Designing a minibinder against a Lactobacillaceae 2'-5' RNA ligase

A phenylalanine projecting from a helix, next to an exposed β-strand, marked this site on the 2'-5' RNA ligase from Lactobacillaceae. The structures and binding effects described here were all computed, not measured.

Target sequence: MERSILIFPEFDNIKLVQEIRQKYDSLYMHIRPHISLVFPFKSTLQNSLIFDVLCKTSQNMSSFSIDISRVSGDYKNGYVWLEIGKNERDIRELHRRLYDNELFSSYELKSKKYIPHITVAQGLQRERAFSLAKELNKRGNSITAKVKSISVEEILANGDSKEIFSKKLITSR

Starting 68-residue binder: DDDEAVFYDRLDDGRTRIQEVYRSRSSSRDSSGRPRYRYRVYDYYVDANGNEYGFKFREADSFFDFFD

The two are predicted to dock like this:
Amino acid sequence: MERSILIFPEFDNIKLVQEIRQKYDSLYMHIRPHISLVFPFKSTLQNSLIFDVLCKTSQNMSSFSIDISRVSGDYKNGYVWLEIGKNERDIRELHRRLYDNELFSSYELKSKKYIPHITVAQGLQRERAFSLAKELNKRGNSITAKVKSISVEEILANGDSKEIFSKKLITSR
Amino acid sequence: DDDEAVFYDRLDDGRTRIQEVYRSRSSSRDSSGRPRYRYRVYDYYVDANGNEYGFKFREADSFFDFFD
């Protein structure tokens, strides 16, 4: 069973993100805009164990707002993404706590720096990915959202995301 | 101070089974010194039109009583 742990932000205007994804992201029909916390892994871990870890790693974290600091990507590999700006440290903290947990630590690819982001394009040639990012930066954005939960998904053989459960963050005061 | 989660099970007939879970820590511990937990679960169905029905409320000391 292939699973991942991720955030589905509650966007103020999801259309701003989806219009880009519809044109440039082959995952548009398979999964909503998201921020990965633990990248896809194959496992027989029971949902109860994963739930307990989510409770522990998010125990004192309240829901929080996010925005986009810039558009960037891994252009060599054809990716363009929205980098998280406001409160990106909370996302980094969740990512770190999850991979520090014994259930997930062996899955971590330690050679890469983690950048909290929402992918909006993939499969582009390098020059086109760079040009798209430059265009999107010039256009600007008003993308804002709230992070209120952490989700666990199963990734089906056809690439579809099947959300299994969502652990709620504490409502902020 | 409960941990809150929602579990989803999409059914072949277009309905979704929803379990809203609230987990609280007991003041007691098990024989190994680990925390004990109490689960309160609101279990219901949502049809294709968004109608909620079939509500039931359950309590248990084991997560697996609701999902297995």

That phenylalanine was target F51, and the strand ran from K162 to K168. The binder's first strand paired with it, while a loop near the binder's C terminus lay against the helix. Each mutant was built on and compared with the reference, the best design so far. Below, substituted positions always belong to the binder, and the residues they touch to the target.

The first mutant combined D to S at position 3, A to V at position 5 and Y to R at position 37. D3 had rested against target C55 and K167, A5 against F51, and Y37 had grazed D52. Predicted affinity was much lower, and no reliable binding pose emerged. Valine may have crowded F51, or the acid beside K167 may have been missed.

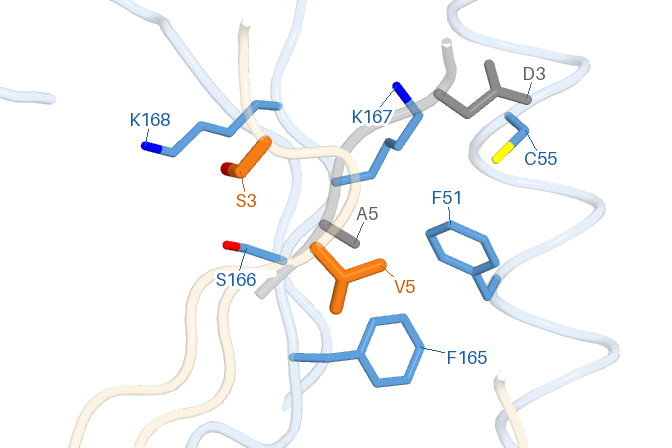
Positions 5 (A to V) and 3 (D to S) near F51, C55 and K167, with old side chains gray, new ones orange and target residues blue. These views use one predicted model apiece and draw its polar contacts as dashes; the text counts only contacts that most of the models share.

Next came F to Y at position 7, R to Q at position 10 and R to Y at position 23. F7 had lain against target F165, R10 had no lasting partner, and R23, on the second strand, had formed a salt bridge with D52 and touched C55. This was expected to hurt badly. The complex could not be modelled convincingly, possibly in part because tyrosine cannot replace arginine's charge.

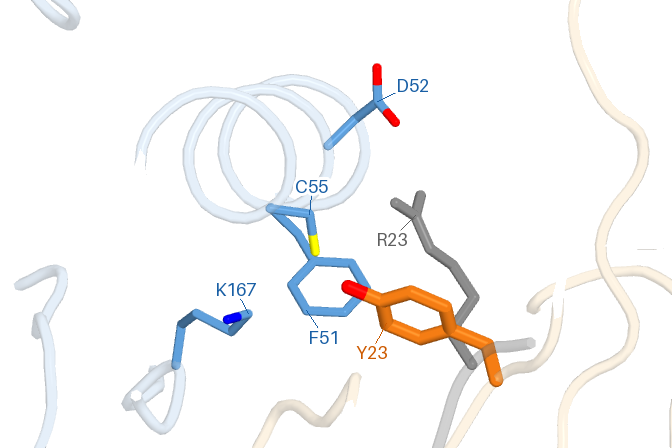
R to Y at position 23, overlaid on the earlier pose, near target F51, D52 and C55.

The third mutant carried E to A at position 4, F to Y at position 7, Y to W at position 8 and F to T at position 63. E4 and Y8 had made backbone hydrogen bonds to target K168 and I164, Y8 also touching E163 and F165. F7 had met F165, and loop residue F63 had covered N47, S48 and F51. It was expected to be a far weaker binder. The backbone bonds survived, but W8 traded E163 for S166 and T63 lost the helix, suggesting that strand pairing alone was insufficient.

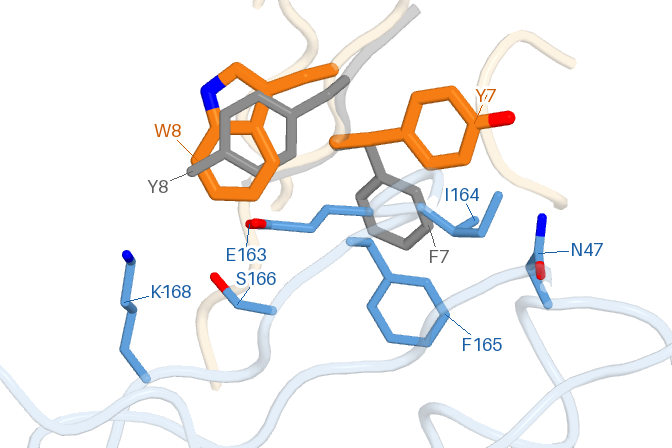
Y to W at position 8 and F to Y at position 7 beside target E163 to S166.

F to R at position 7, Y to R at position 8 and F to L at position 63 then replaced the rings on target F165 and F51. The combination was predicted to weaken binding greatly. R7 sat near the like charge of K162, R8 only brushed the strand, and L63 found no partner. Repulsion and lost aromatic packing probably outweighed new contacts from binder V6 and F67.

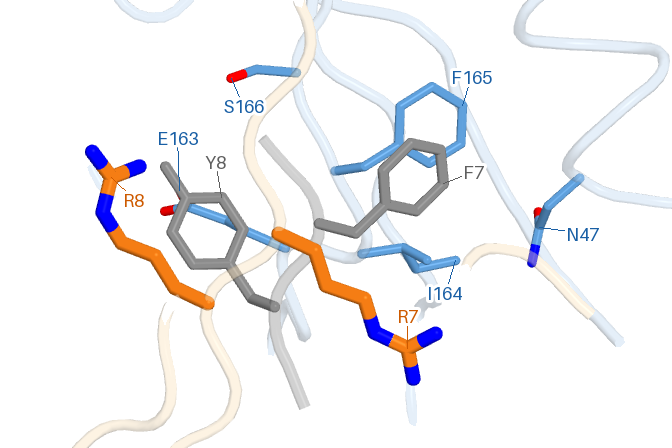
Y to R at position 8 and F to R at position 7 near target I164 and F165.

Another mutant made E to K at position 4, F to G at position 7, Y to D at position 8 and F to Y at position 64. The first three residues had lined the target strand, and F64 had touched Q46. Predicted affinity was far lower, with no trustworthy pose. Glycine and aspartate are poor strand formers, and a lysine beside target K168 could have added repulsion.

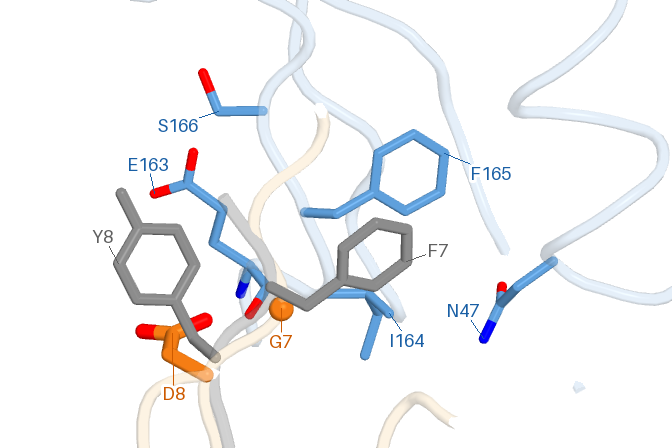
Y to D at position 8 and F to G at position 7, overlaid on the earlier pose, near target I164 and F165.

The sixth mutant had D to P at position 3, Y to F at position 8, Y to E at position 37 and F to L at position 64. The old residues had touched, respectively, target C55 and K167, the strand around I164, D52 (faintly) and Q46. These substitutions were expected to hurt considerably. F8 kept the tyrosine's contacts, but P3 shifted to K168, E37 and L64 had no partners, and binder R23 lost D52 and C55. That disruption seemed a likelier cause than F8.

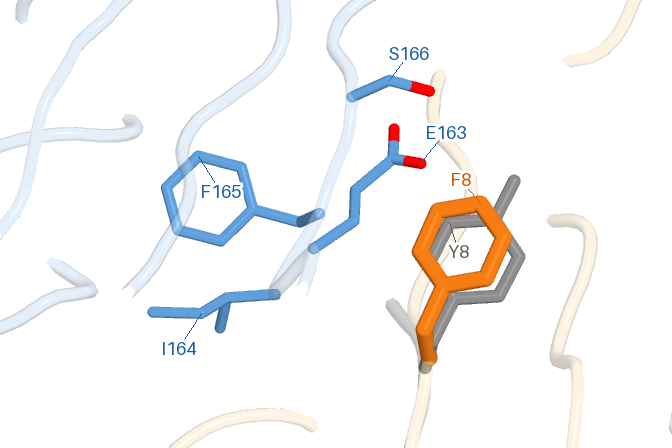
Y to F at position 8 beside target E163, I164 and F165.

A to S at position 5, F to R at position 7, R to N at position 10 and R to K at position 23 followed. A5 had faced target F51, F7 had faced F165, R10 was free and R23 had paired with D52. A much weaker binder was predicted, and its placement was uncertain. Lysine preserved the charge at 23, but polar replacements at 5 and 7 probably suited the target's phenylalanines poorly.

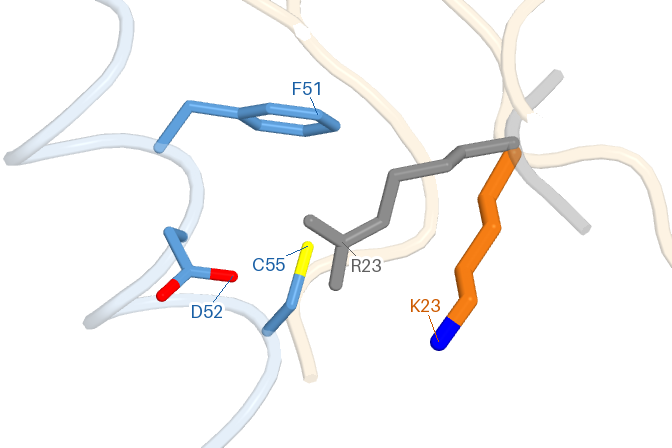
R to K at position 23, overlaid on the earlier pose, near target F51, D52 and C55.

The eighth mutant joined Y to F at position 8, R to Y at position 10 and A to R at position 48. Y8 had lain along target E163 to F165, while neither R10 nor loop residue A48 had a steady contact. It was predicted to strengthen binding and became the reference. F8 retained its contacts and R48 made none, but Y10 packed against K162 and E163 and hydrogen-bonded to the E163 backbone. This extension along the strand was the likeliest benefit, though it was not tested alone.

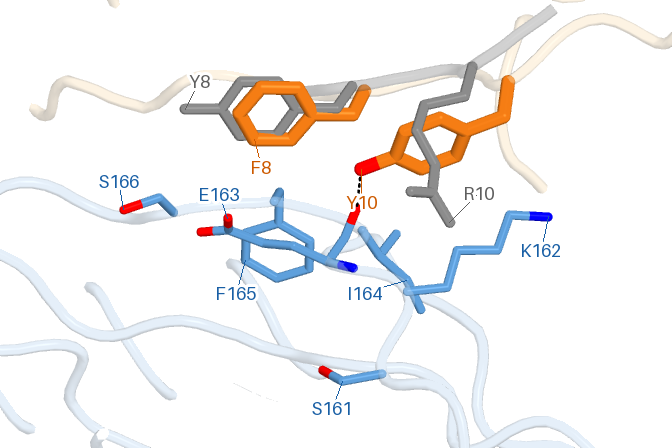
Y to F at position 8 and R to Y at position 10 along target S161 to S166.

On that background came I to V at position 18, S to T at position 28 and F to V at position 67. Only F67 had reached the target, brushing N47. Predicted affinity was about the same. None of the new residues made a lasting contact, and the reference was kept.

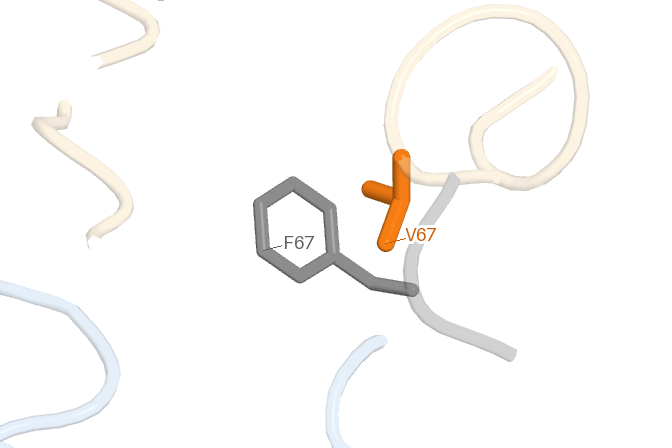
F to V at position 67, with the old binder overlaid on the new pose and no target residue close enough to show.

Y to K at position 22, F to A at position 64 and F to V at position 67 were tried next. Y22 had been off the interface, and F64 and F67 now only skimmed target S48 and N47. This was expected neither to help nor to hurt. The replacements stayed clear of the target, suggesting that those two rings had contributed little.

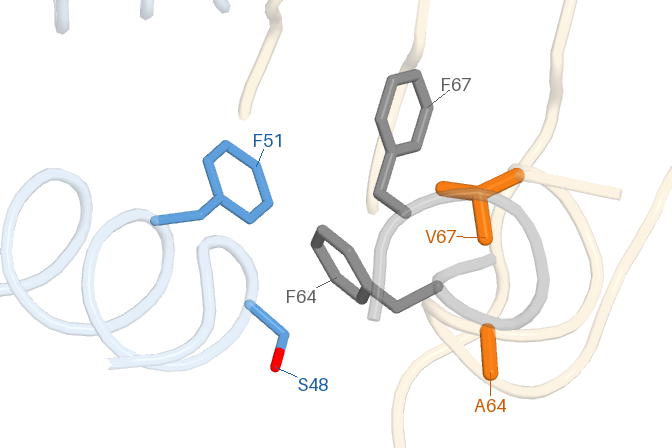
F to A at position 64 and F to V at position 67 near target S48 and F51.

The following mutant paired N to S at position 49 and F to L at position 63 with F to A at position 64 and F to V at position 67. In this reference N49 and F63 had no steady partners, and the other two only skimmed the helix. It was expected to be a stronger binder, so all four were carried forward. L63 settled on target F51, V67 packed against N47 and S48 with a backbone hydrogen bond to N47, and binder D3 gained a salt bridge to K167. Since A64 and V67 had not helped before, leucine may have let the slimmed loop seat itself, although it had made no contact in the fourth mutant.

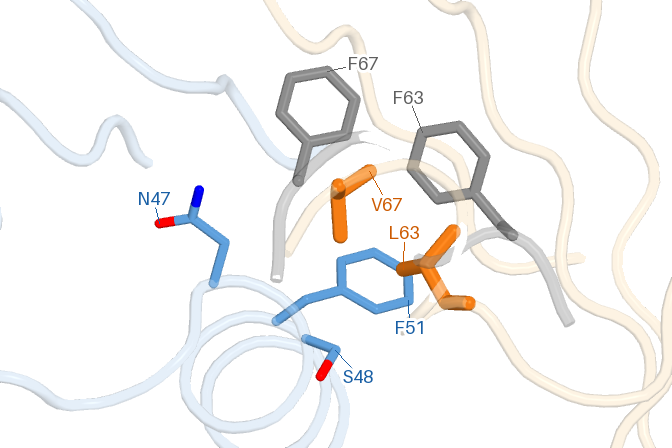
F to V at position 67 and F to L at position 63 near target N47, S48 and F51.

Then came E to L at position 4, A to E at position 5, L to Y at position 63 and V to P at position 67. E4 had by now formed a salt bridge with target K168, A5 and L63 had flanked F51, and V67 had held N47. Predicted affinity was drastically lower, and no dependable pose was found. Plausible causes included the lost ion pair, a charge against F51 and proline's missing backbone NH.

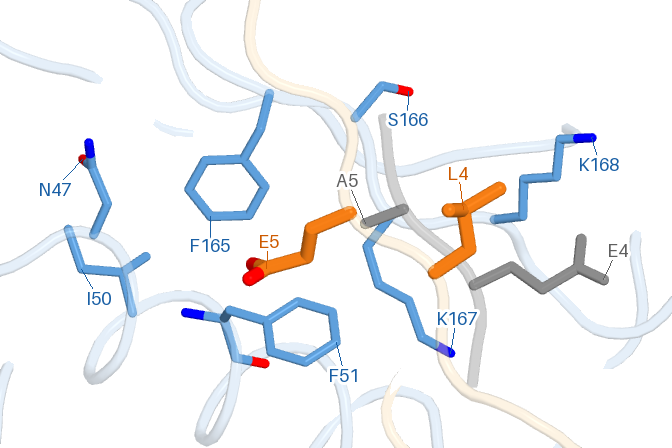
E to L at position 4 and A to E at position 5, overlaid on the earlier pose, near target F51, K167 and K168.

The thirteenth mutant brought F to Y at position 7, Y to F at position 37, Y to H at position 39 and A to E at position 64. F7 had spanned target F51 and F165, while the others had only grazed D52, F51 and S48, respectively. It was predicted to weaken binding sharply. Y7 kept F165 but lost F51, binder D3 left K167, and V67 lost its hydrogen bond. The added hydroxyl may have fitted poorly between the target's rings, though E64 could also have disturbed the loop.

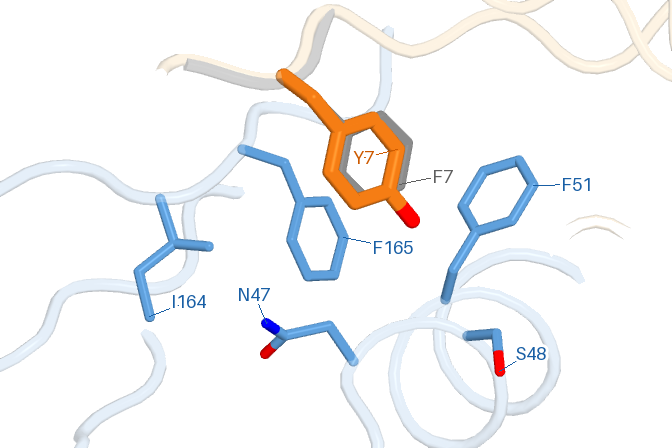
F to Y at position 7 near target F51 and F165.

I to V at position 18, S to T at position 28 and V to I at position 41 changed residues with no regular target contact. Predicted affinity barely moved. The new side chains also stayed off the interface, and although binder F8 slipped from F165, no clear cost followed.

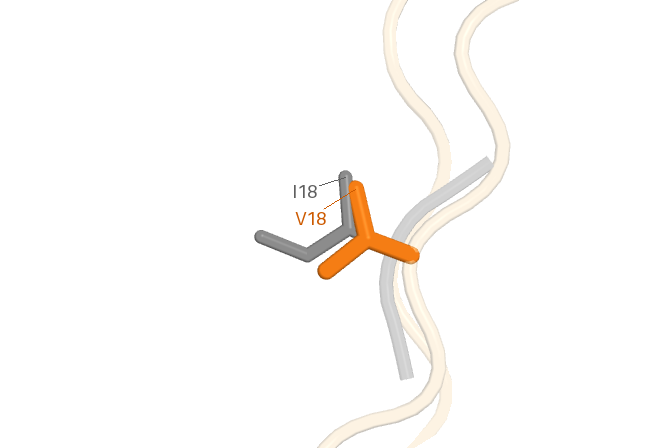
I to V at position 18, with no target residue close enough to show.

A further mutant used E to D at position 4, Y to F at position 10 and V to Q at position 67. These residues had engaged target K168, K162 and E163, and N47 and S48, respectively. The set was expected to hurt severely. The shorter D4 lost the salt bridge, F10 lost E163 and its hydrogen bond, and Q67 left the helix, as did binder D68. Even conservative substitutions appeared to remove useful reach or hydrogen bonding, but their shares could not be separated from the loop's release.

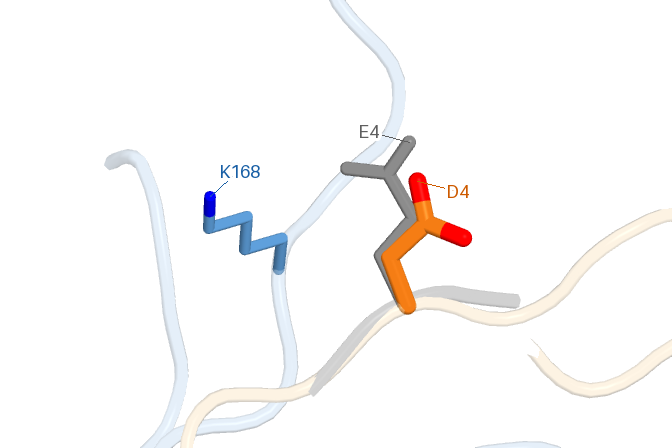
E to D at position 4 beside target K168.

V to T at position 6, L to Y at position 11, P to I at position 35 and S to N at position 49 were also tested. Only V6 had bound the target, through a backbone hydrogen bond with S166. Binding was predicted to be essentially unchanged. T6 kept that bond and the others made no contact, which suggested that S49 had mattered little in the earlier gain.

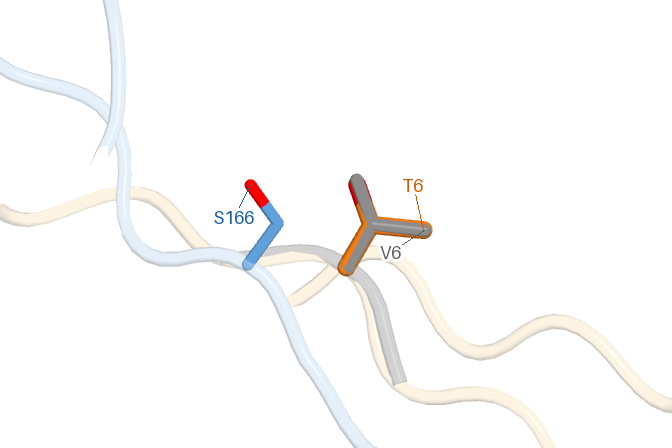
V to T at position 6 beside target S166.

The best design overall was the eleventh mutant, with a confidently modelled interface and higher predicted affinity than the start.

Its sequence: DDDEAVFFDYLDDGRTRIQEVYRSRSSSRDSSGRPRYRYRVYDYYVDRSGNEYGFKFREADSLADFVD

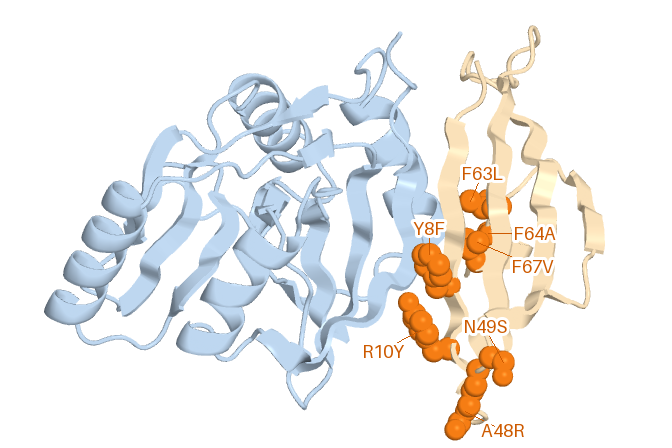
The final complex, with the target pale blue, the binder pale orange and side chains that differ from the start as orange spheres.

Although substitutions were only tested in groups, the predictions favored a binder strand paired with target K168, S166 and I164 through positions 4, 6 and 8, and extended by a tyrosine at 10 that reached the E163 backbone. They favored nonpolar cover for target F51 and F165, from a small A5, the rings of F7 and F8, and L63. Complementary charges bordered this patch, with binder D3 at K167, E4 at K168 and R23 at D52. In the loop, a compact V67 and the terminal D68 held target N47 and S48.

The predictions argued against polar or charged groups facing the two phenylalanines, positive charges beside the target's lysines, shortening E4, and proline or polar replacements at 67. Binder positions away from the interface, such as 18, 28 and 41, tolerated conservative substitutions but offered no predicted gain.